Side-chain recognition in an antibody Fv modelled against MoaD

An arginine stands out from a helix of the archaeal molybdopterin synthase subunit MoaD, offering a partner both a positive charge and a long aliphatic stem. Around it lie nonpolar side chains and a loop rich in aspartate. This surface was the target for a series of antibody Fv mutants. Nothing was measured in a laboratory: every structure and every outcome was computed.

Target sequence: MEVTVYGPLRAATGGKHVTVDPDDETVRSVLDALVAAFPRAASHLVDDAGDLRPSVRVTVDGERADPDAAVPADAVVAVFPAMRGG

Starting Fv: VH: EVQLVESGGGLVKPGGSLRLSCAASGFTFSDYYLHWVRQTPEKRLEWVATISPSGGSTYFPDSVKGRFTISRDNAKNSLYLQMNSLRAEDTAVYYCARGSFLKSPYSGRNMFVWGQGTTVTVSS VL: DIVMTQTPLSLSVTPGQPASISCKSSQRLRLSVKGNYLNWYLQKPGQSPQLLIYYADVRVSGVPDRFSGSGSGTDFTLKISRVEAEDVGVYYCMQILNEPLTFGGGTKVEIK

Here is the predicted structure of the unmutated complex.
Amino acid sequence: MEVTVYGPLRAATGGKHVTVDPDDETVRSVLDALVAAFPRAASHLVDDAGDLRPSVRVTVDGERADPDAAVPADAVVAVFPAMRGG
Amino acid sequence: EVQLVESGGGLVKPGGSLRLSCAASGFTFSDYYLHWVRQTPEKRLEWVATISPSGGSTYFPDSVKGRFTISRDNAKNSLYLQMNSLRAEDTAVYYCARGSFLKSPYSGRNMFVWGQGTTVTVSS
Amino acid sequence: DIVMTQTPLSLSVTPGQPASISCKSSQRLRLSVKGNYLNWYLQKPGQSPQLLIYYADVRVSGVPDRFSGSGSGTDFTLKISRVEAEDVGVYYCMQILNEPLTFGGGTKVEIK
């Protein structure tokens, strides 16, 4: 599955477009796969308690999706990390 | 605030049993891996148990396997450790700990949140 | 079981000076091209352990940048570039690759 990452995530992944292999068809599983492939992405996605940062956004086929939302195998996924100043 | 509060520690004789509880608040309890970690009087840290978010999978080191049971009640936001056939070497401060929002086999083992601990003393 | 060996056992540091703590594992903690499955915790006096660094070199949000983790495979290091009074406590490494999950024996850091 191809994922497009933005902002500071690009430094963690080494590129804007990355390929990940999620275990399930959910947004949460895509984020898990992203961190498994690129551990340095974790600090941009989770806070000091290990919780998803409120300003992190994921889109599935251009629409904002919650962590439990379905992600079809052919979906276009984008991840926007927490940004300073909100 | 994310909080974990352990309770149920005390003094027990060898061969006895004790049940520890961990009350959780400030997060969606059912989304997280949870752990028990103990600290011996010598200040060594030892992993004791892990339970999956649903409670469907549990994991133990050989030192406690068959004697300890980990369980969770997602409706009550509570984690439990049932300790049976206790030995002197089980004497420790017992912490509950919570993993990351992310559920990969490794993300759940990053223990971001710890309780304050409850003391178990196993002595004749 | 993966054995984690920490050195030194204790460390007495003048404030403002660097500190370095070693952690060696009996097996490699790296899966292929992914990060290393090694955590660092600090237990301050009278407190519970707190996670400082995960995946060997990723600081938890809010941890000061004077803390840095490094290493790969079996040899890992935690460095504090300038030790402050609030850094006193016992530091533990932990491997999270294989069960049973195992900790190092701890390194006590004191101010002299």

Binder residues are marked HC for the heavy chain or LC for the light chain, and are numbered sequentially along each chain rather than by an antibody scheme. Each mutant was made from, and compared with, the best design so far, called the incumbent.

In the starting model, the third HC loop laid HC Phe101 against target Arg28, Asp51, Leu52 and Pro67, and HC Leu102 against the target helix. HC Asp31 paired with target Arg28, and HC Arg98 with target Asp51. The LC covered the neighbouring surface around target Pro39, Arg40 and Asp48.

The first mutant combined HC F101W with LC D57S, and predicted affinity was neither raised nor lowered appreciably. The larger indole kept the phenylalanine's contacts and also reached target Leu31, while the short serine gave up a salt bridge to target Arg40. A gain may have offset a loss, or both may have mattered little. The starting design remained the incumbent.

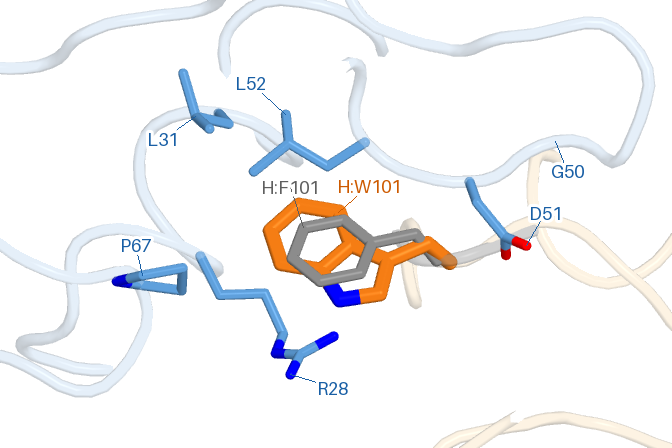
HC F101W is shown among target Arg28, Leu31, Asp51, Leu52 and Pro67, with the old side chain gray, the new one orange and target residues blue. Each close-up shows one of several predicted models, with close polar atoms joined by dashes; a bond that most other predictions lack is treated as absent in the text.

After LC Y55M, modelled binding moved downward. The tyrosine had rested on target Val35 and Pro39, whereas methionine reached only the proline, and LC Lys34 lost touch with target Ala36. A broad, rigid ring probably spanned this nonpolar patch better than a flexible chain could. The tyrosine stayed.

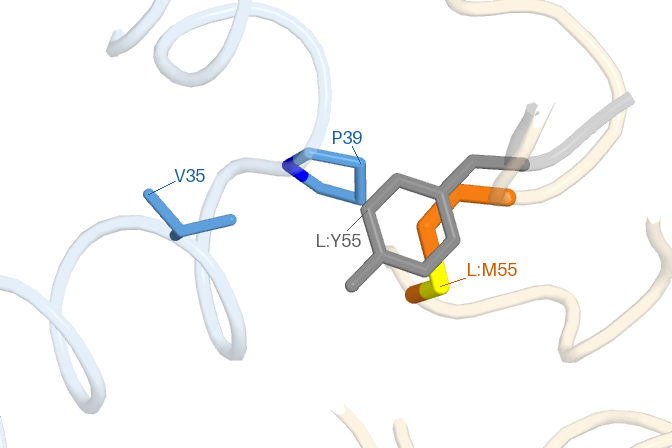
LC Y55M is shown beside target Val35 and Pro39.

When HC S100T and HC S107M were applied, predicted binding stayed about flat. Both serines had only grazed the target. Threonine now lay against target Gly50 and methionine against target Val35 and Ala42, but other contacts were rearranged: HC Phe101 exchanged target Pro67 for Leu31 and Val46, and LC Tyr55 left target Val35. Packing seemed to have been redistributed without net benefit, and neither edit was kept.

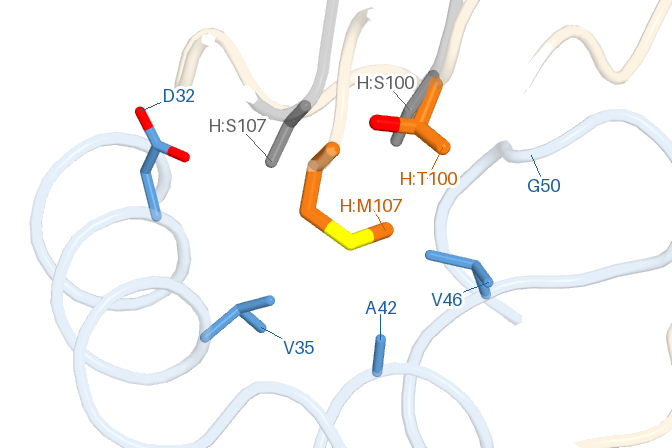
HC S100T and HC S107M are shown with target Asp32, Val35, Ala42, Val46 and Gly50.

Under LC G35A and LC D57E, computed affinity went up sharply. The glycine had merely brushed target Pro39, whereas the alanine settled against target Ala36 and formed a hydrogen bond with it, backbone to backbone. Glutamate preserved the salt bridge to target Arg40 and, being one methylene longer, also lay against that residue. Nearby, LC Val33 met target Ala36 as LC Lys34 moved over to target Pro39. The first LC loop appeared better seated on the helix, although neither edit could be credited alone. This mutant became the incumbent.

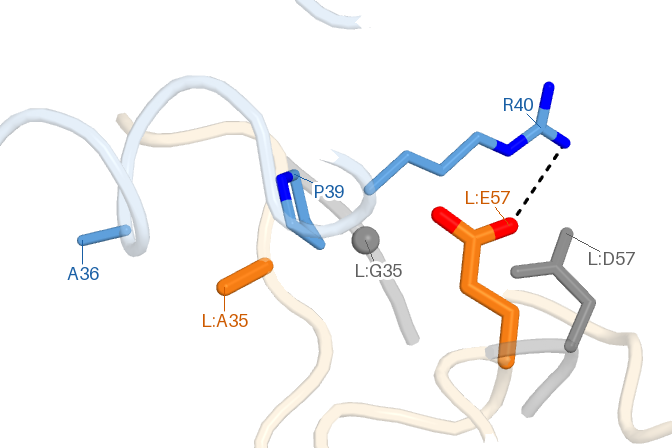
LC G35A and LC D57E are shown with target Ala36, Pro39 and Arg40.

With HC F101W alone, the modelled interface became neither clearly stronger nor weaker. Tryptophan again added target Leu31 to the phenylalanine's contacts, and HC Ser100 gained a hydrogen bond to the backbone of target Gly50. The site seemed to accept either aromatic ring, and the incumbent stood.

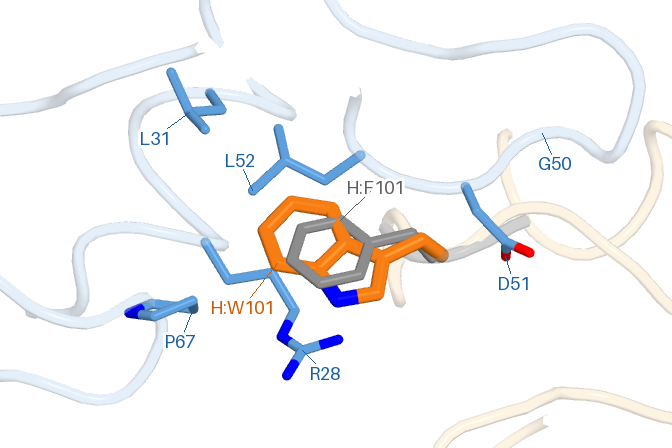
HC F101W is shown with target Arg28, Leu31, Gly50, Asp51, Leu52 and Pro67.

For HC F101L, the predicted outcome was a large loss of affinity. Leucine retained the main-chain hydrogen bonds to target Arg28 and Gly50 and still touched target Arg28 and Leu52, but it fell short of target Asp51 and Pro67. Since tryptophan had been tolerated, the position apparently needed the reach and flat face of a ring as well as hydrophobicity. The edit was dropped.

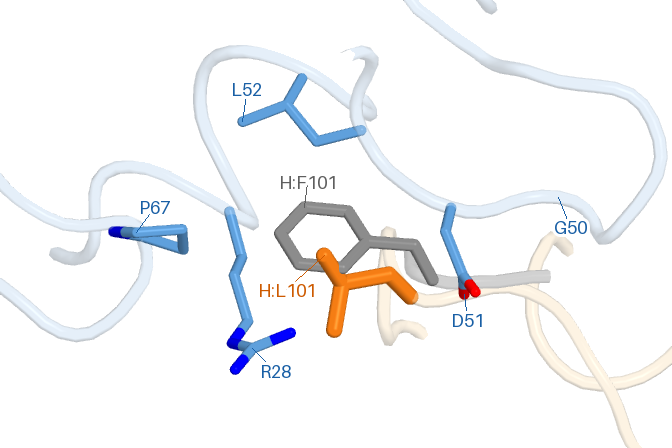
HC F101L is shown with target Arg28, Gly50, Asp51, Leu52 and Pro67.

The next mutant carried HC R98F and HC S104N, and its predicted affinity was greatly lowered. The arginine had formed a salt bridge with target Asp51 and a hydrogen bond to the backbone of target Ala49, and the serine had hydrogen-bonded to target Asp32. A phenyl ring could supply neither of the arginine's interactions. The mutant could not be placed reliably on the target, so its contacts were unknown, and it was set aside without showing how much each edit had cost.

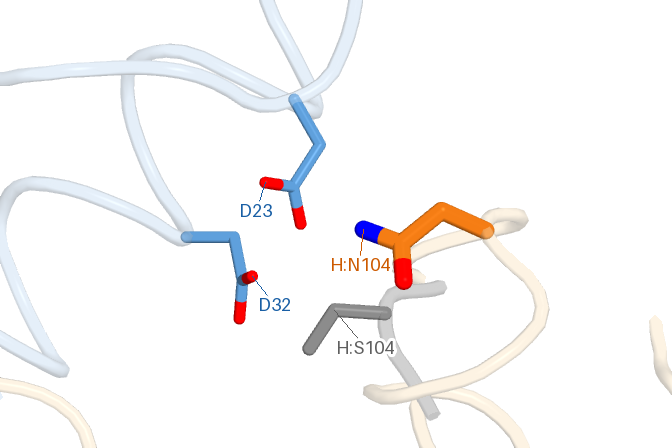
HC S104N is shown with target Asp23 and Asp32.

Following HC L102P, computed binding declined. Leucine had rested on target Leu31 and Asp32, but proline kept only the aspartate, and HC Ser104 lost its hydrogen bond to that same residue. Proline has less reach and restricts the backbone, so it may have both thinned the packing and disturbed the loop. It was not retained.

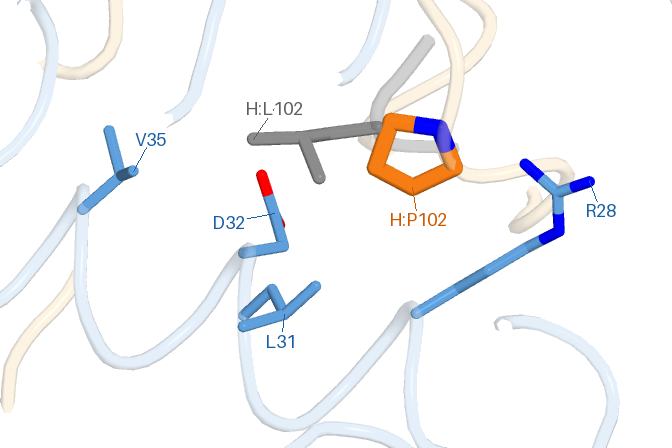
HC L102P is shown with target Arg28, Leu31, Asp32 and Val35.

When HC Y32L and HC S107R were introduced, predicted binding went down. In the incumbent, the tyrosine had hydrogen-bonded to target Asp51 and the serine to target Asp32. Neither replacement held a lasting contact, even though arginine might seem suited to an acidic surface. Hydrogen bonds from HC Phe101 to target Arg28 and from HC Ser104 to target Asp32 also vanished. The loss probably reflected this depleted polar network, and both edits were discarded.

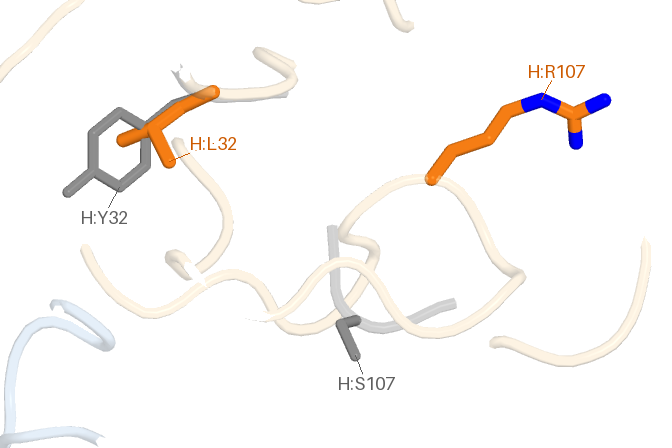
HC Y32L and HC S107R are shown with the old binder laid onto the new pose and no target residue near enough to draw.

Under HC F112R, expected affinity fell steeply. The phenylalanine had covered target Ala49 and Gly50, small residues that let a flat ring approach the backbone. No dependable arrangement of the complex emerged for the mutant, so it was only an inference that a charged side chain suited this spot poorly. The incumbent was unchanged.

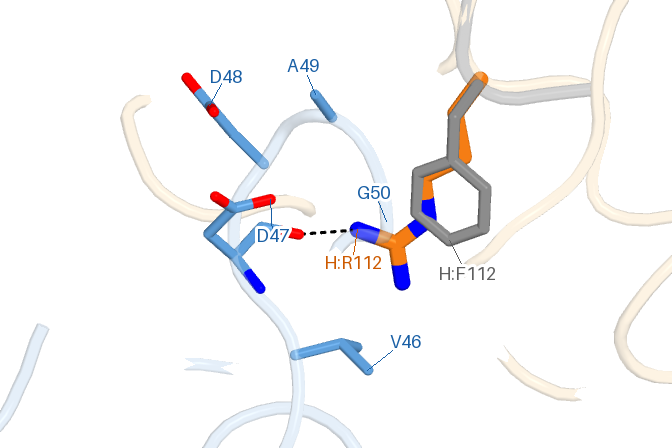
HC F112R is shown beside the target loop from Val46 to Gly50.

With HC K103S, the modelled interface became stronger. The lysine had lain against target Arg28, bringing like charges together, whereas serine scarcely reached it. Relief from repulsion plausibly outweighed the packing given up. This mutant became the incumbent.

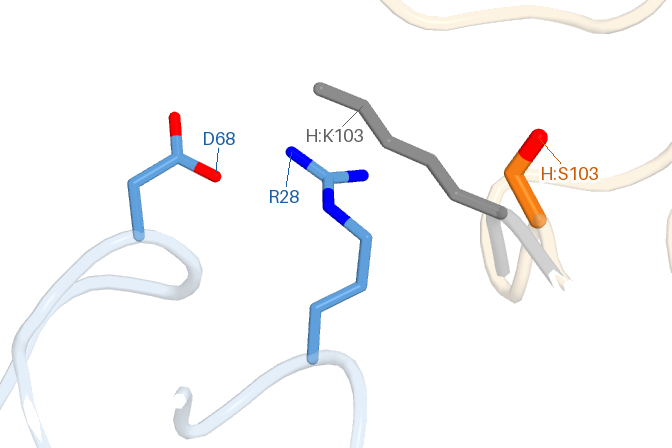
HC K103S is shown with target Arg28 and Asp68.

For HC F101W together with HC Y106L, the predicted outcome was a gain of affinity. Tryptophan once more added contact with target Leu31, while neither residue at HC position 106 steadily touched the target. The same tryptophan contacts had brought no benefit earlier, so they did not explain the gain. An indirect effect on the loop was possible, but HC Y106L was never tested alone, and the background now included HC Ser103. Both edits were carried forward.

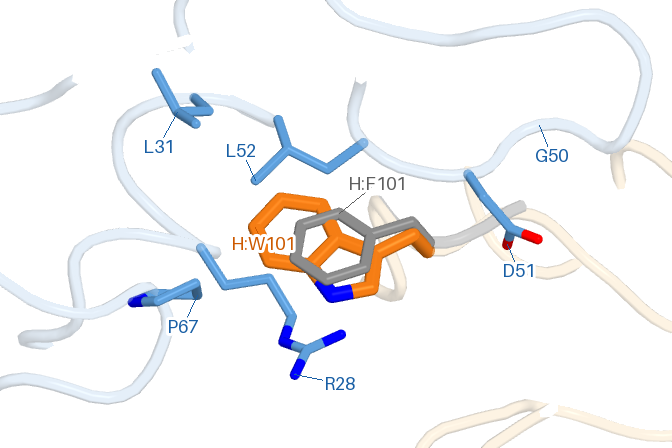
HC F101W is shown amid target Arg28, Leu31, Gly50, Asp51, Leu52 and Pro67.

Another mutant paired HC S100R with HC S104P, and predicted affinity was lowered severely. HC Ser100 had hydrogen-bonded to the backbone of target Gly50, and HC Ser104 to target Asp32. The new arginine touched target Gly50 and formed a salt bridge with target Asp32, while proline only skimmed target Asp24 and Ser29. The binder shifted, and target Arg28 lost both its salt bridge with HC Asp31 and its hydrogen bond with HC Trp101. The new ion pair apparently could not repay that disruption, and the incumbent stood.

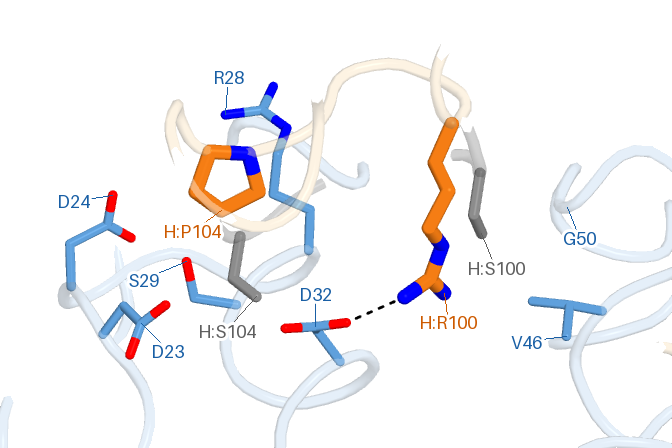
HC S100R and HC S104P are shown with target Asp24, Arg28, Ser29, Asp32 and Gly50.

After HC L102H, modelled binding moved far downward. In this incumbent the leucine had contacted target Leu31, Asp32, Val35 and Val46, and histidine lost the valines. Taken with the proline mutant, this suggested a need for a nonpolar side chain of leucine's reach. The leucine stayed.

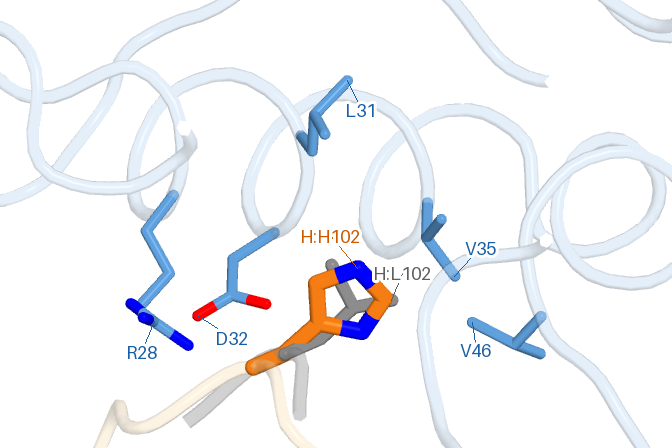
HC L102H is shown with target Arg28, Leu31, Asp32, Val35 and Val46.

When HC L34M was applied, computed binding stayed roughly level. Neither side chain made sustained contact with the target, consistent with a conservative exchange outside the interface. The edit was not kept.

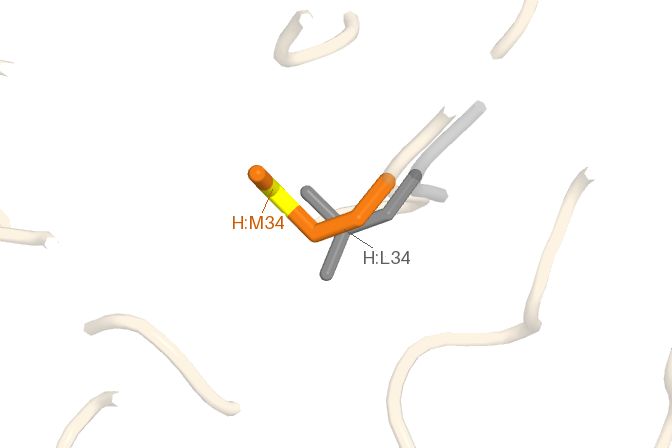
HC L34M is shown with no target residue near enough to draw.

Under HC R98F alone, predicted affinity went down drastically. Without the arginine that had engaged target Asp51 and the backbone of target Ala49, the complex again could not be modelled with confidence. This edit was sufficient for a large loss and could account for the earlier result with HC S104N, whose own effect remained unknown. The arginine was retained.

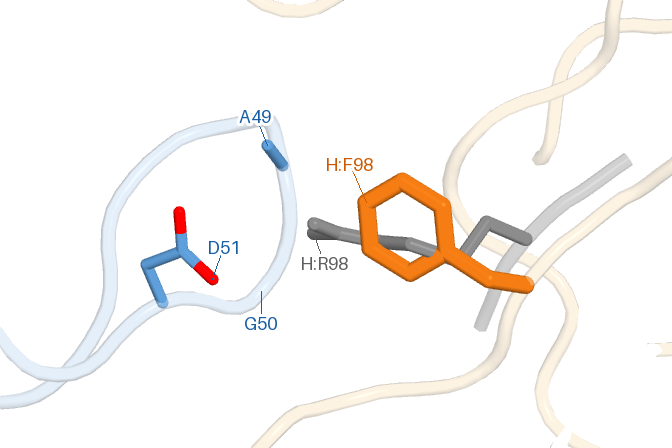
HC R98F is shown with target Ala49, Gly50 and Asp51.

The best design overall carried LC G35A, LC D57E, HC K103S, HC F101W and HC Y106L. Its predicted binding was far better than that of the starting Fv, and its interface was modelled with confidence.

Final Fv: VH: EVQLVESGGGLVKPGGSLRLSCAASGFTFSDYYLHWVRQTPEKRLEWVATISPSGGSTYFPDSVKGRFTISRDNAKNSLYLQMNSLRAEDTAVYYCARGSWLSSPLSGRNMFVWGQGTTVTVSS VL: DIVMTQTPLSLSVTPGQPASISCKSSQRLRLSVKANYLNWYLQKPGQSPQLLIYYAEVRVSGVPDRFSGSGSGTDFTLKISRVEAEDVGVYYCMQILNEPLTFGGGTKVEIK

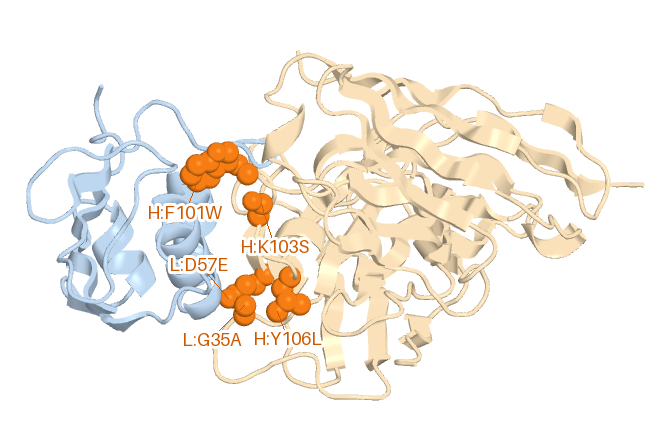
The whole final complex is shown with the target pale blue, the binder pale orange and the side chains that differ from the start as orange spheres.

The predictions favored an interface carried by the third HC loop: arginine at HC 98 for target Asp51 and the Ala49 backbone, phenylalanine or tryptophan at HC 101 reaching from target Arg28 to Pro67, leucine at HC 102 on the nonpolar part of the helix, and phenylalanine at HC 112 over target Ala49 and Gly50. Beside target Arg28, they preferred a small neutral residue at HC 103. Hydroxyl-bearing residues at HC 32, 100, 104 and 107 supplied hydrogen bonds, though these positions were tested only in pairs. On the LC, the predictions favored tyrosine at 55 across target Val35 and Pro39, and alanine at 35 together with glutamate at 57, facing target Ala36 and Arg40.

They disfavored positive charge next to target Arg28 or at HC 112, loss of the arginine at HC 98, aliphatic replacements for the rings at HC 101 and LC 55, and proline or histidine at HC 102. An added contact, even a salt bridge, was no assurance of better predicted binding when established contacts were lost along with it.